The target is the toxin component of a Fic family toxin-antitoxin system from Actinomycetes: MSPVIRVDVGWVLQIQSAISPLNVPIADWGVLGFMADRHKFERERGVLYYEEPASRAATFLHTALLLRPFTDYNLVVGWSCTSQYMHVSGQPLQAKDDDLYELAQAVRAQEADLRTIAQRLEAWRTG

The starting binder is an antibody Fv: VH: QVQLVESGGGLVQPGRSLRLSCAASGFSKIYSDMHWVRQVPGKGLEWVSGISLFEDSKVYADFVKGRFTIARDNAKNSLFLQMNSLRAEDTALYYCAKVTLGYYSSGIYFDVWGQGTTVTVSS VL: AIQMTQSPSSLSASVGDRVTITCRTSQTNSKYFNWYQQKPGKAPKLLIYDGSKLQSGVPSRFSGSGYGTDFTLTISSLQPEDFATYFCQQFYSRRAAFGQGTKVEIK

Predicted starting complex, target first:
């Protein structure tokens, strides 16, 4: 069984600062905390809601697009967190920008959900 | 190939309106911000406005004061600048320019420019 | 708003001279500071990004330095093709600003 990678708000903020050169403010600290923690929520003690790396990684993009923790660049930060989470989980991705744009539009319109994101991440793995 | 082409410039009277267009292609709609930058004779380059392509988040230079509106149509790969209440000091060559964003970016700068379209505001 | 003050506004120099252009910014974040070259009738061309990093394809006679609010572009040995206007530029909070430009004329 692959180890479960757990990250926190500091990890999300480091990624945001690396790709958000314009120091875009945090719009909602509560949403940011939720974005950082969602992947590691337990449905009971010791048992995660999101048992697969792709499902855990999908929580970052999904939360960022729908709940918007930052005043701008939520897609870029959300995707960077999702992509980096997959990388550190041993499942690096390669995705065409147009495919990611289409997925993000569908998620924002609530025509695609977390499961759809996870399925796309699994299809985009390079290994 | 050439990725940004501006149009819509011309001669207009003060107080009138003009709409600039920028045809854009061959770049990421996710990792790109689009901007208008103008070059005023004798004053050099002056940033006007920017928009994030996915978030549709808009920023303006202070001198705009609500007179200009930036917009885009991603389906048609077009960027617009609606300029209202034009003044003589708005006379300039208007560039459309792109910024690429990226994870562990190698830098943030205007990486693609159009050739510009001239706006002349004169009685 | 970002305020950028470039010096000098113009200069004349001979081929082979060392040329130095300075720029002071009101923002202390050096990471998003850039230098551009503009020749007549052309759009600006990036030379230096992040204060000191040389863009691909730019001759090594161009260099940038600086930290905090004070930045310098240096041309170590001026060439005839370096006749142009040079601009500093910075991003902060999705906004941008340019210095007023330095026109470099070859004697």

H: and L: mark the binder's heavy and light chains, each numbered sequentially, and unprefixed residues belong to the target. All structures and mutation effects are inferred from computational predictions rather than measured.

The site spans helices and loops. Initially, CDR-H1 and H:Phe54 cover a helical surface around Leu75 and Tyr101. H:Ser52, H:Ser57 and L:Arg94 make polar contacts with Asp72, H:Asp33 hydrogen-bonds to Tyr73, and H:Glu55 pairs with Arg68 and Arg108. CDR-H3 and the light chain meet the loop containing Pro21 and Leu22. Each mutant is compared with the parent sequence, the best design so far.

## Mutant 1

Problem: What do H:p.Asp33Tyr in CDR-H1 and H:p.Glu55Tyr in CDR-H2 do together?

Solution: Predicted binding is weaker, and the parent sequence stays. Tyrosine cannot reproduce the salt bridges of H:Glu55, and both rings need more room than the acids they replace. These are only possible causes, since the mutant cannot be placed reliably on the target.

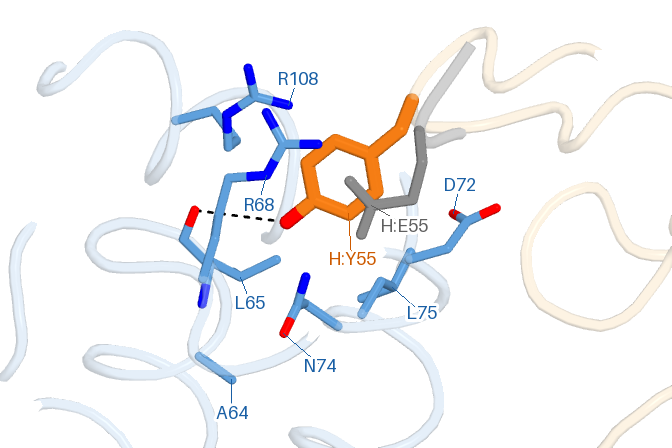
H:p.Glu55Tyr is shown with the old side chain gray, the new one orange, and target residues including Arg68, Asp72 and Arg108 blue. In every panel, a dashed line is a polar contact in that particular model; some don't hold up in repeat predictions, and the text doesn't count them.

## Mutant 2

Problem: How does H:p.Phe54Met in CDR-H2 fare?

Solution: Predicted binding is about the same, so the mutation is not kept. Phenylalanine lies against Leu65, Leu75, Tyr101, Ala104, Gln105 and Arg108, whereas methionine retains only Leu75 and Tyr101. A flexible hydrophobic side chain reaching those residues may be enough.

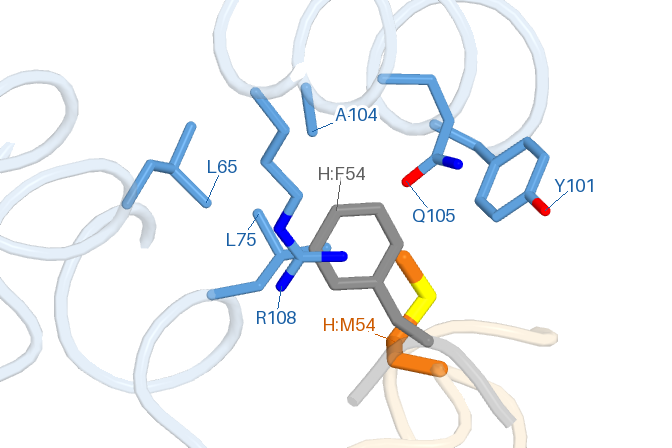
H:p.Phe54Met is shown with Leu65, Leu75, Tyr101 and Arg108.

## Mutant 3

Problem: What follows from H:p.Ser52Gly and H:p.Glu55Asp, both in CDR-H2?

Solution: The pair is predicted to destabilize the complex greatly and is dropped. Glycine lacks the hydroxyl that bonds to Asp72. Aspartate keeps the charge but may be too short to reach the arginines and the backbone of Asn74 and Leu75. No dependable pose emerges to confirm either idea.

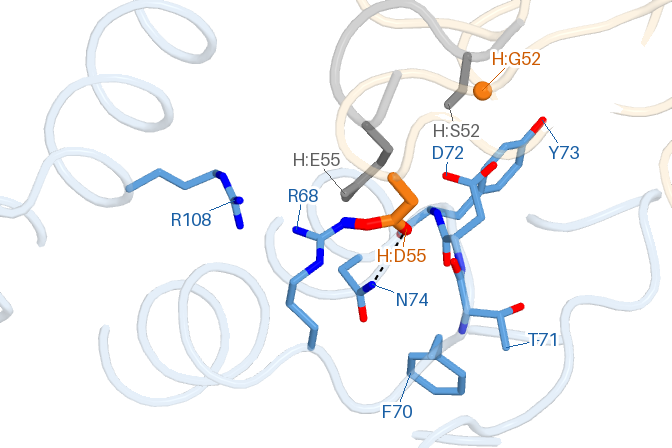
H:p.Ser52Gly and H:p.Glu55Asp appear with Arg68, Asp72, Asn74 and Arg108.

## Mutant 4

Problem: Does H:p.Leu101Ile in CDR-H3 with L:p.Ser93Pro in CDR-L3 change anything?

Solution: The pair is predicted to improve binding and enters the parent sequence. Isoleucine rests against Tyr73, as leucine does. Proline gives up a backbone hydrogen bond to Leu22, while L:Tyr32 gains one to that backbone. Branching and proline's ring may stiffen the loops, but neither mutation can be credited alone.

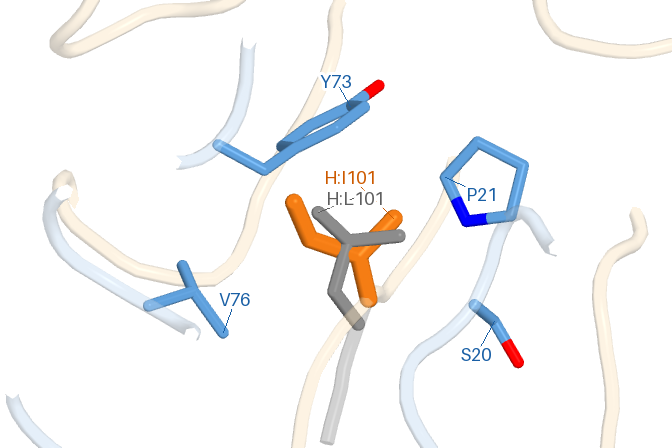
H:p.Leu101Ile is drawn with Pro21, Tyr73 and Val76.

## Mutant 5

Problem: What is the effect of H:p.Ile30Val in CDR-H1?

Solution: Predicted binding is stronger, and valine is carried forward. Both side chains contact Leu75, Leu100 and Tyr101. Valine does so with one less carbon, which suggests an easier fit against this hydrophobic patch.

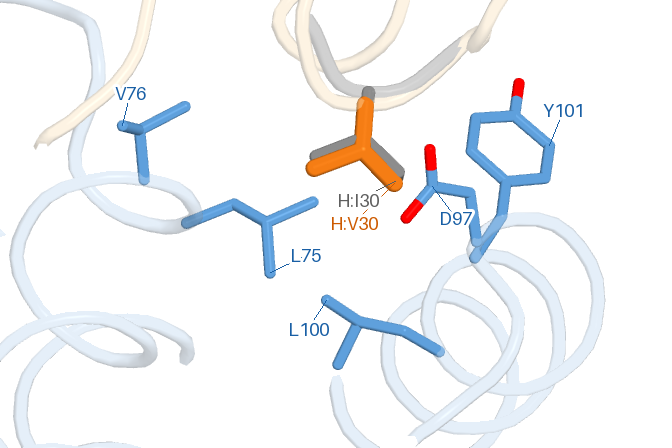
H:p.Ile30Val appears with Leu75, Leu100 and Tyr101.

## Mutant 6

Problem: How do H:p.Ser57Thr in CDR-H2 and H:p.Ile108Tyr in CDR-H3 perform?

Solution: Together they are predicted to boost binding, and both are kept. Threonine preserves the hydrogen bond to Asp72 and adds packing there. Tyrosine maintains contact with Pro21, and aromatic rings often stack well on proline. Either mutation could be responsible.

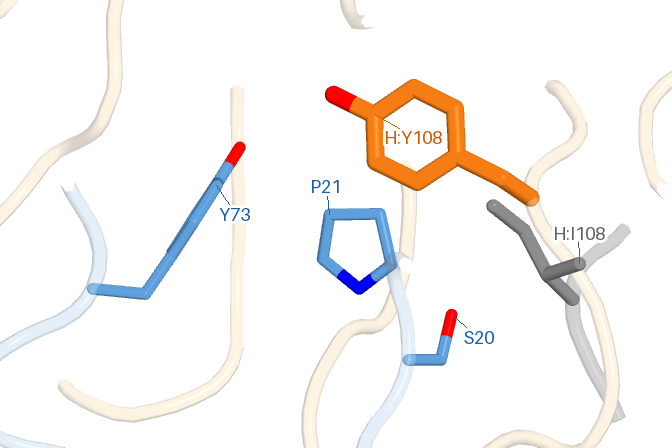
H:p.Ile108Tyr is shown with Ser20, Pro21 and Tyr73.

## Mutant 7

Problem: What does H:p.Asp56Gly in CDR-H2 do?

Solution: It is predicted to stabilize the complex and joins the parent sequence. The contacts do not explain this: neither residue touches the target consistently, and H:Glu55 loses its bonds to Arg68 and the Leu75 backbone. Glycine may relax the loop or remove unfavorable charge.

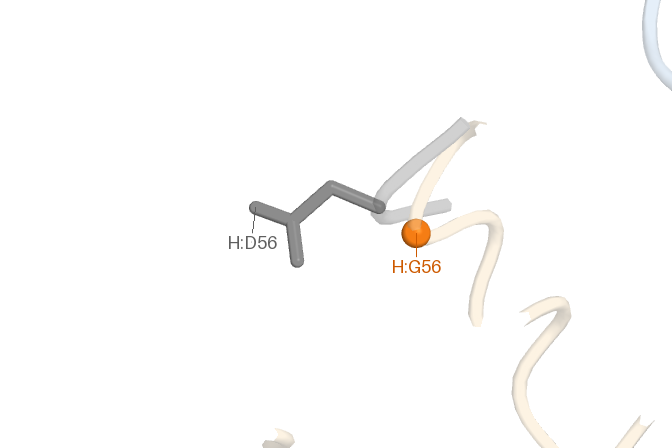
H:p.Asp56Gly is shown with no target residue near enough to draw.

## Mutant 8

Problem: How does L:p.Pro93Asn in CDR-L3 compare?

Solution: Predicted binding is essentially unchanged, so proline stays. Proline only grazes Leu22, and asparagine makes no lasting contact, suggesting that proline itself is not essential here.

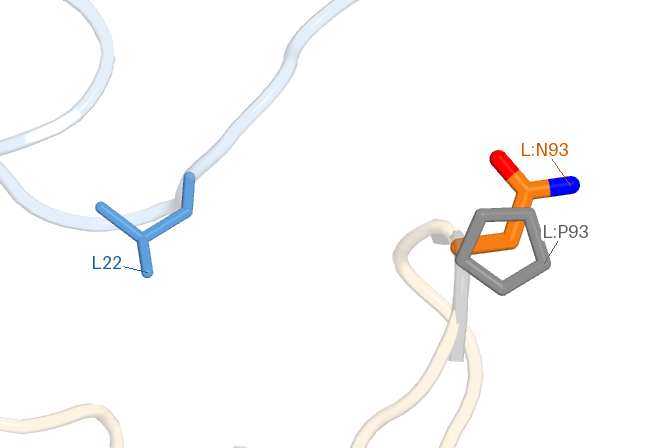
L:p.Pro93Asn appears with Leu22.

## Mutant 9

Problem: What happens with H:p.Ser28Arg in CDR-H1 and L:p.Phe91Val in CDR-L3?

Solution: Predicted binding is much weaker, and neither is kept. Arginine replaces a hydrogen bond to Asp97 with a salt bridge, while valine loses the ring's packing against Leu22. The new charge pair may not repay that loss, though arginine's bulk could also be costly.

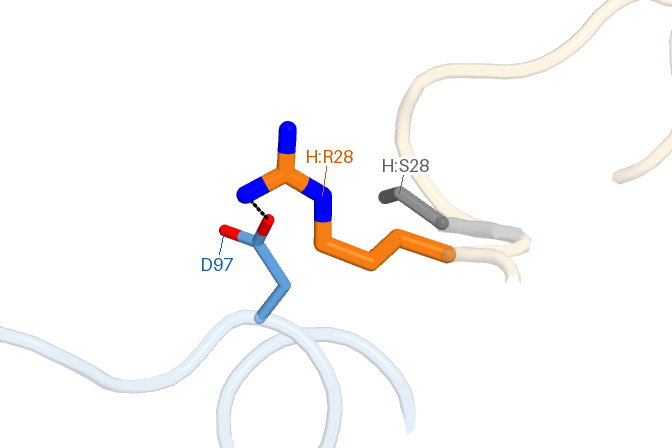
H:p.Ser28Arg is drawn with Asp97.

## Mutant 10

Problem: What comes of H:p.Ile101Leu and H:p.Tyr104Gly, both in CDR-H3?

Solution: The pair is expected to hurt, so the parent sequence stands. Leucine keeps Tyr73 but loses Pro21. Glycine trades packing against Ala18 for a backbone hydrogen bond to it. Reduced packing or a floppier loop may outweigh that bond.

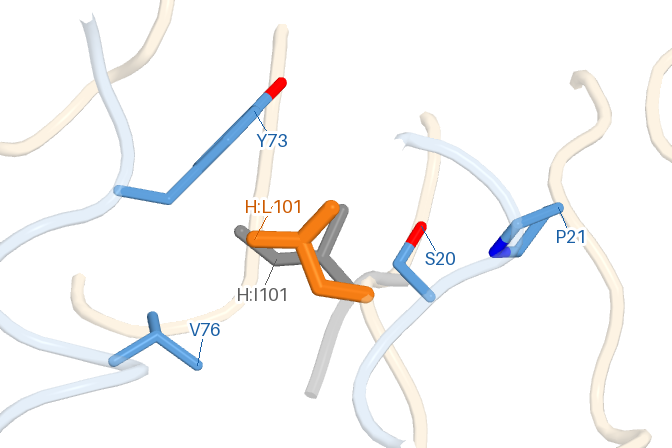
H:p.Ile101Leu is shown with Pro21, Tyr73 and Val76.

## Mutant 11

Problem: What does H:p.Asp33Tyr in CDR-H1 do alone?

Solution: It is predicted to impair binding and is set aside. Tyrosine still lies against Tyr73, but aspartate's hydrogen bond disappears, as do CDR-H3 contacts with Ala18 and Leu22. A compact hydrogen-bond acceptor seems to suit Tyr73 better than another ring.

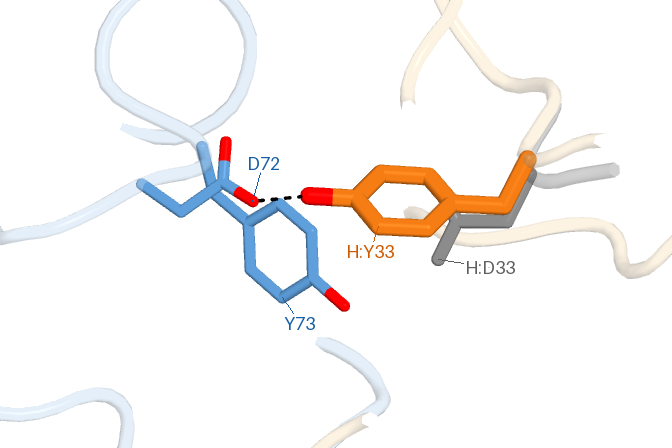
H:p.Asp33Tyr appears with Asp72 and Tyr73.

## Mutant 12

Problem: How does H:p.Val30Tyr in CDR-H1 fare?

Solution: It is predicted to diminish binding sharply, so valine stays. Tyrosine retains Leu75, Leu100 and Tyr101 and adds Asp97, so lost contact is not the explanation. Together with valine's advantage over isoleucine, this suggests limited room.

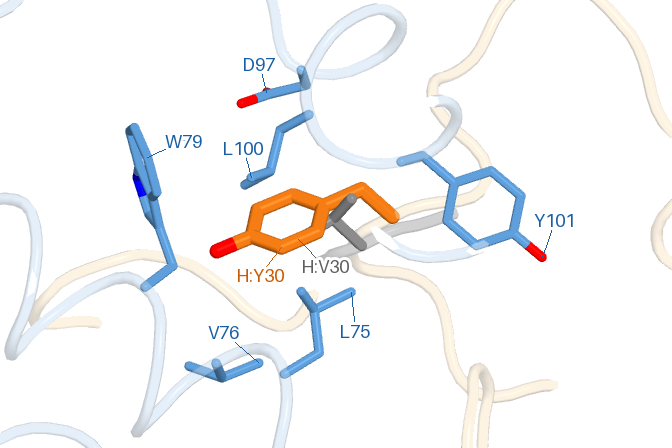
H:p.Val30Tyr is drawn with Leu75, Asp97, Leu100 and Tyr101.

## Mutant 13

Problem: What results from H:p.Ser52Gly in CDR-H2 with L:p.Tyr32Asn in CDR-L1?

Solution: Predicted binding is far weaker, and both are discarded. Glycine loses the hydrogen bond to Asp72. Asparagine merely brushes Pro21, whereas tyrosine bonds to its backbone and covers both Pro21 and Leu22. The binder shifts, losing CDR-H1 contacts with Leu75 and Asp97, so one or both original residues probably anchor it.

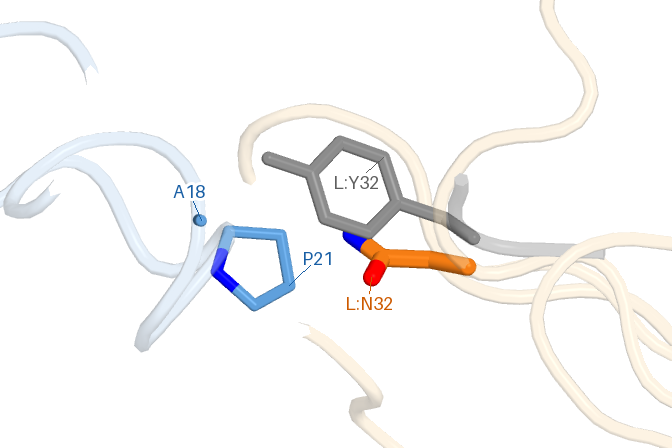
L:p.Tyr32Asn is shown with Ala18 and Pro21, with the old binder overlaid on the new pose.

## Mutant 14

Problem: How do H:p.Phe54Leu in CDR-H2 and L:p.Pro93Ile in CDR-L3 compare?

Solution: They are expected to hurt badly and are not kept. Leucine retains only Leu75 and Tyr101, and isoleucine has no persistent contact. Methionine and asparagine show similar losses at these positions without a penalty, so those losses do not explain the result. Branched side chains may fit poorly at either site.

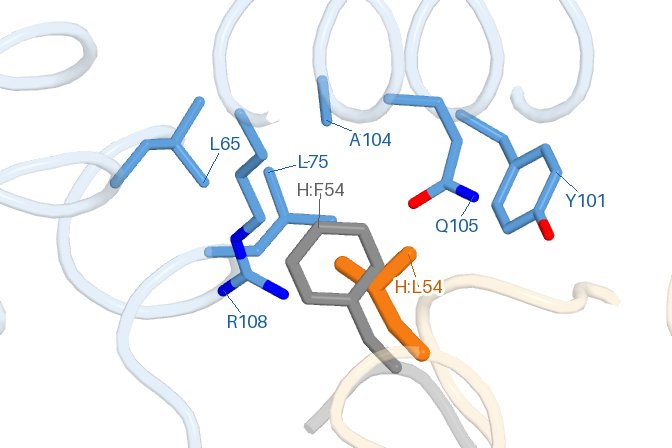
H:p.Phe54Leu appears with Leu65, Leu75, Tyr101 and Arg108.

## Mutant 15

Problem: What do H:p.Ser28Gly in CDR-H1 and H:p.Tyr104Arg in CDR-H3 do?

Solution: They are predicted to destabilize the complex, leaving the parent sequence in place. Glycine forfeits the hydrogen bond to Asp97, while H:Arg104 exchanges tyrosine's packing against Ala18 for a backbone hydrogen bond. Either loss could matter.

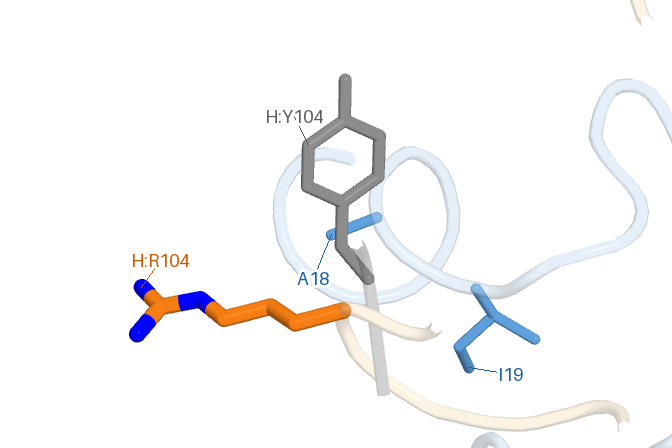
H:p.Tyr104Arg is drawn with Ala18 and Ile19.

## Mutant 16

Problem: What happens when H:p.Asp33Tyr in CDR-H1 accompanies H:p.Tyr108Leu in CDR-H3?

Solution: Predicted binding is weaker, and the pair is dropped. The hydrogen bond to Tyr73 is lost again, and leucine reaches Pro21 but not Leu22. Because H:p.Asp33Tyr is unfavorable alone, leucine's own effect is uncertain.

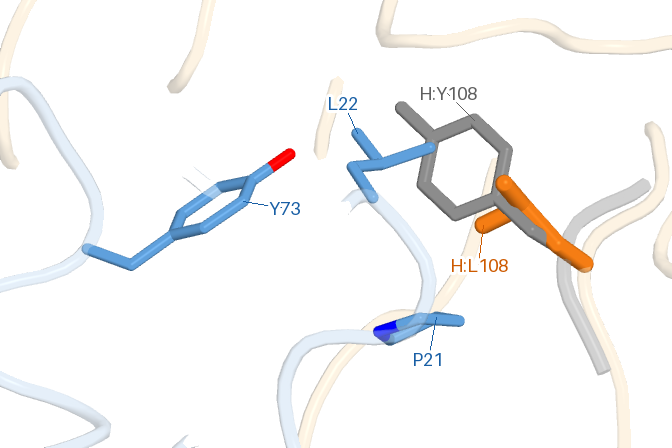
H:p.Tyr108Leu is shown with Pro21, Leu22 and Tyr73.

## The resulting design

Mutant 7 is the best overall, with far stronger predicted binding than the start and a confidently modelled interface. It carries H:p.Ile30Val, H:p.Asp56Gly, H:p.Ser57Thr, H:p.Leu101Ile, H:p.Ile108Tyr and L:p.Ser93Pro.

Its sequence is: VH: QVQLVESGGGLVQPGRSLRLSCAASGFSKVYSDMHWVRQVPGKGLEWVSGISLFEGTKVYADFVKGRFTIARDNAKNSLFLQMNSLRAEDTALYYCAKVTIGYYSSGYYFDVWGQGTTVTVSS VL: AIQMTQSPSSLSASVGDRVTITCRTSQTNSKYFNWYQQKPGKAPKLLIYDGSKLQSGVPSRFSGSGYGTDFTLTISSLQPEDFATYFCQQFYPRRAAFGQGTKVEIK

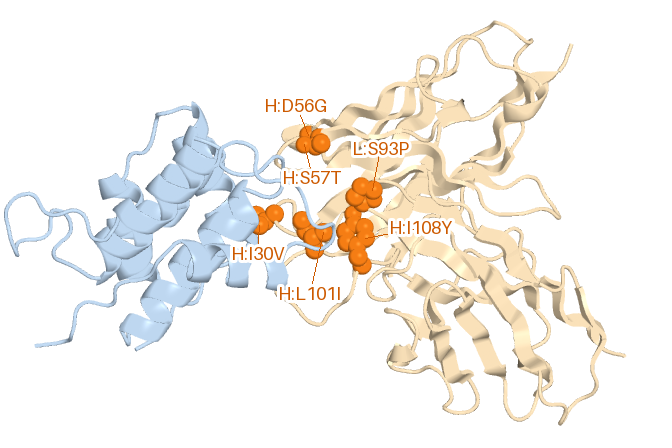
The whole complex shows the target in pale blue, the binder in pale orange, and side chains changed from the start as orange spheres.

On the helical surface around Leu75 and Tyr101, the predictions favor small, hydrophobic H:Val30 alongside phenylalanine or methionine at H:54. Around Asp72 and Tyr73, they favor the compact hydrogen-bonding side chains of H:Asp33, H:Ser52 and H:Thr57, with glycine at H:56. Salt bridges join L:Arg94 to Asp72 and H:Glu55 to Arg108, while H:Ser28 bonds to Asp97.

Along Ala18, Pro21 and Leu22, the favored surface is largely aromatic: H:Tyr104, H:Tyr108, L:Tyr32 and L:Phe91, together with H:Ile101. Support for these, as for most of the polar contacts, comes from paired mutations.

The predictions argue most directly against tyrosine at H:30 or H:33. More tentatively, they discourage shortening H:Glu55, removing the hydroxyls of H:Ser28 or H:Ser52, and shrinking the light-chain rings over Pro21 and Leu22.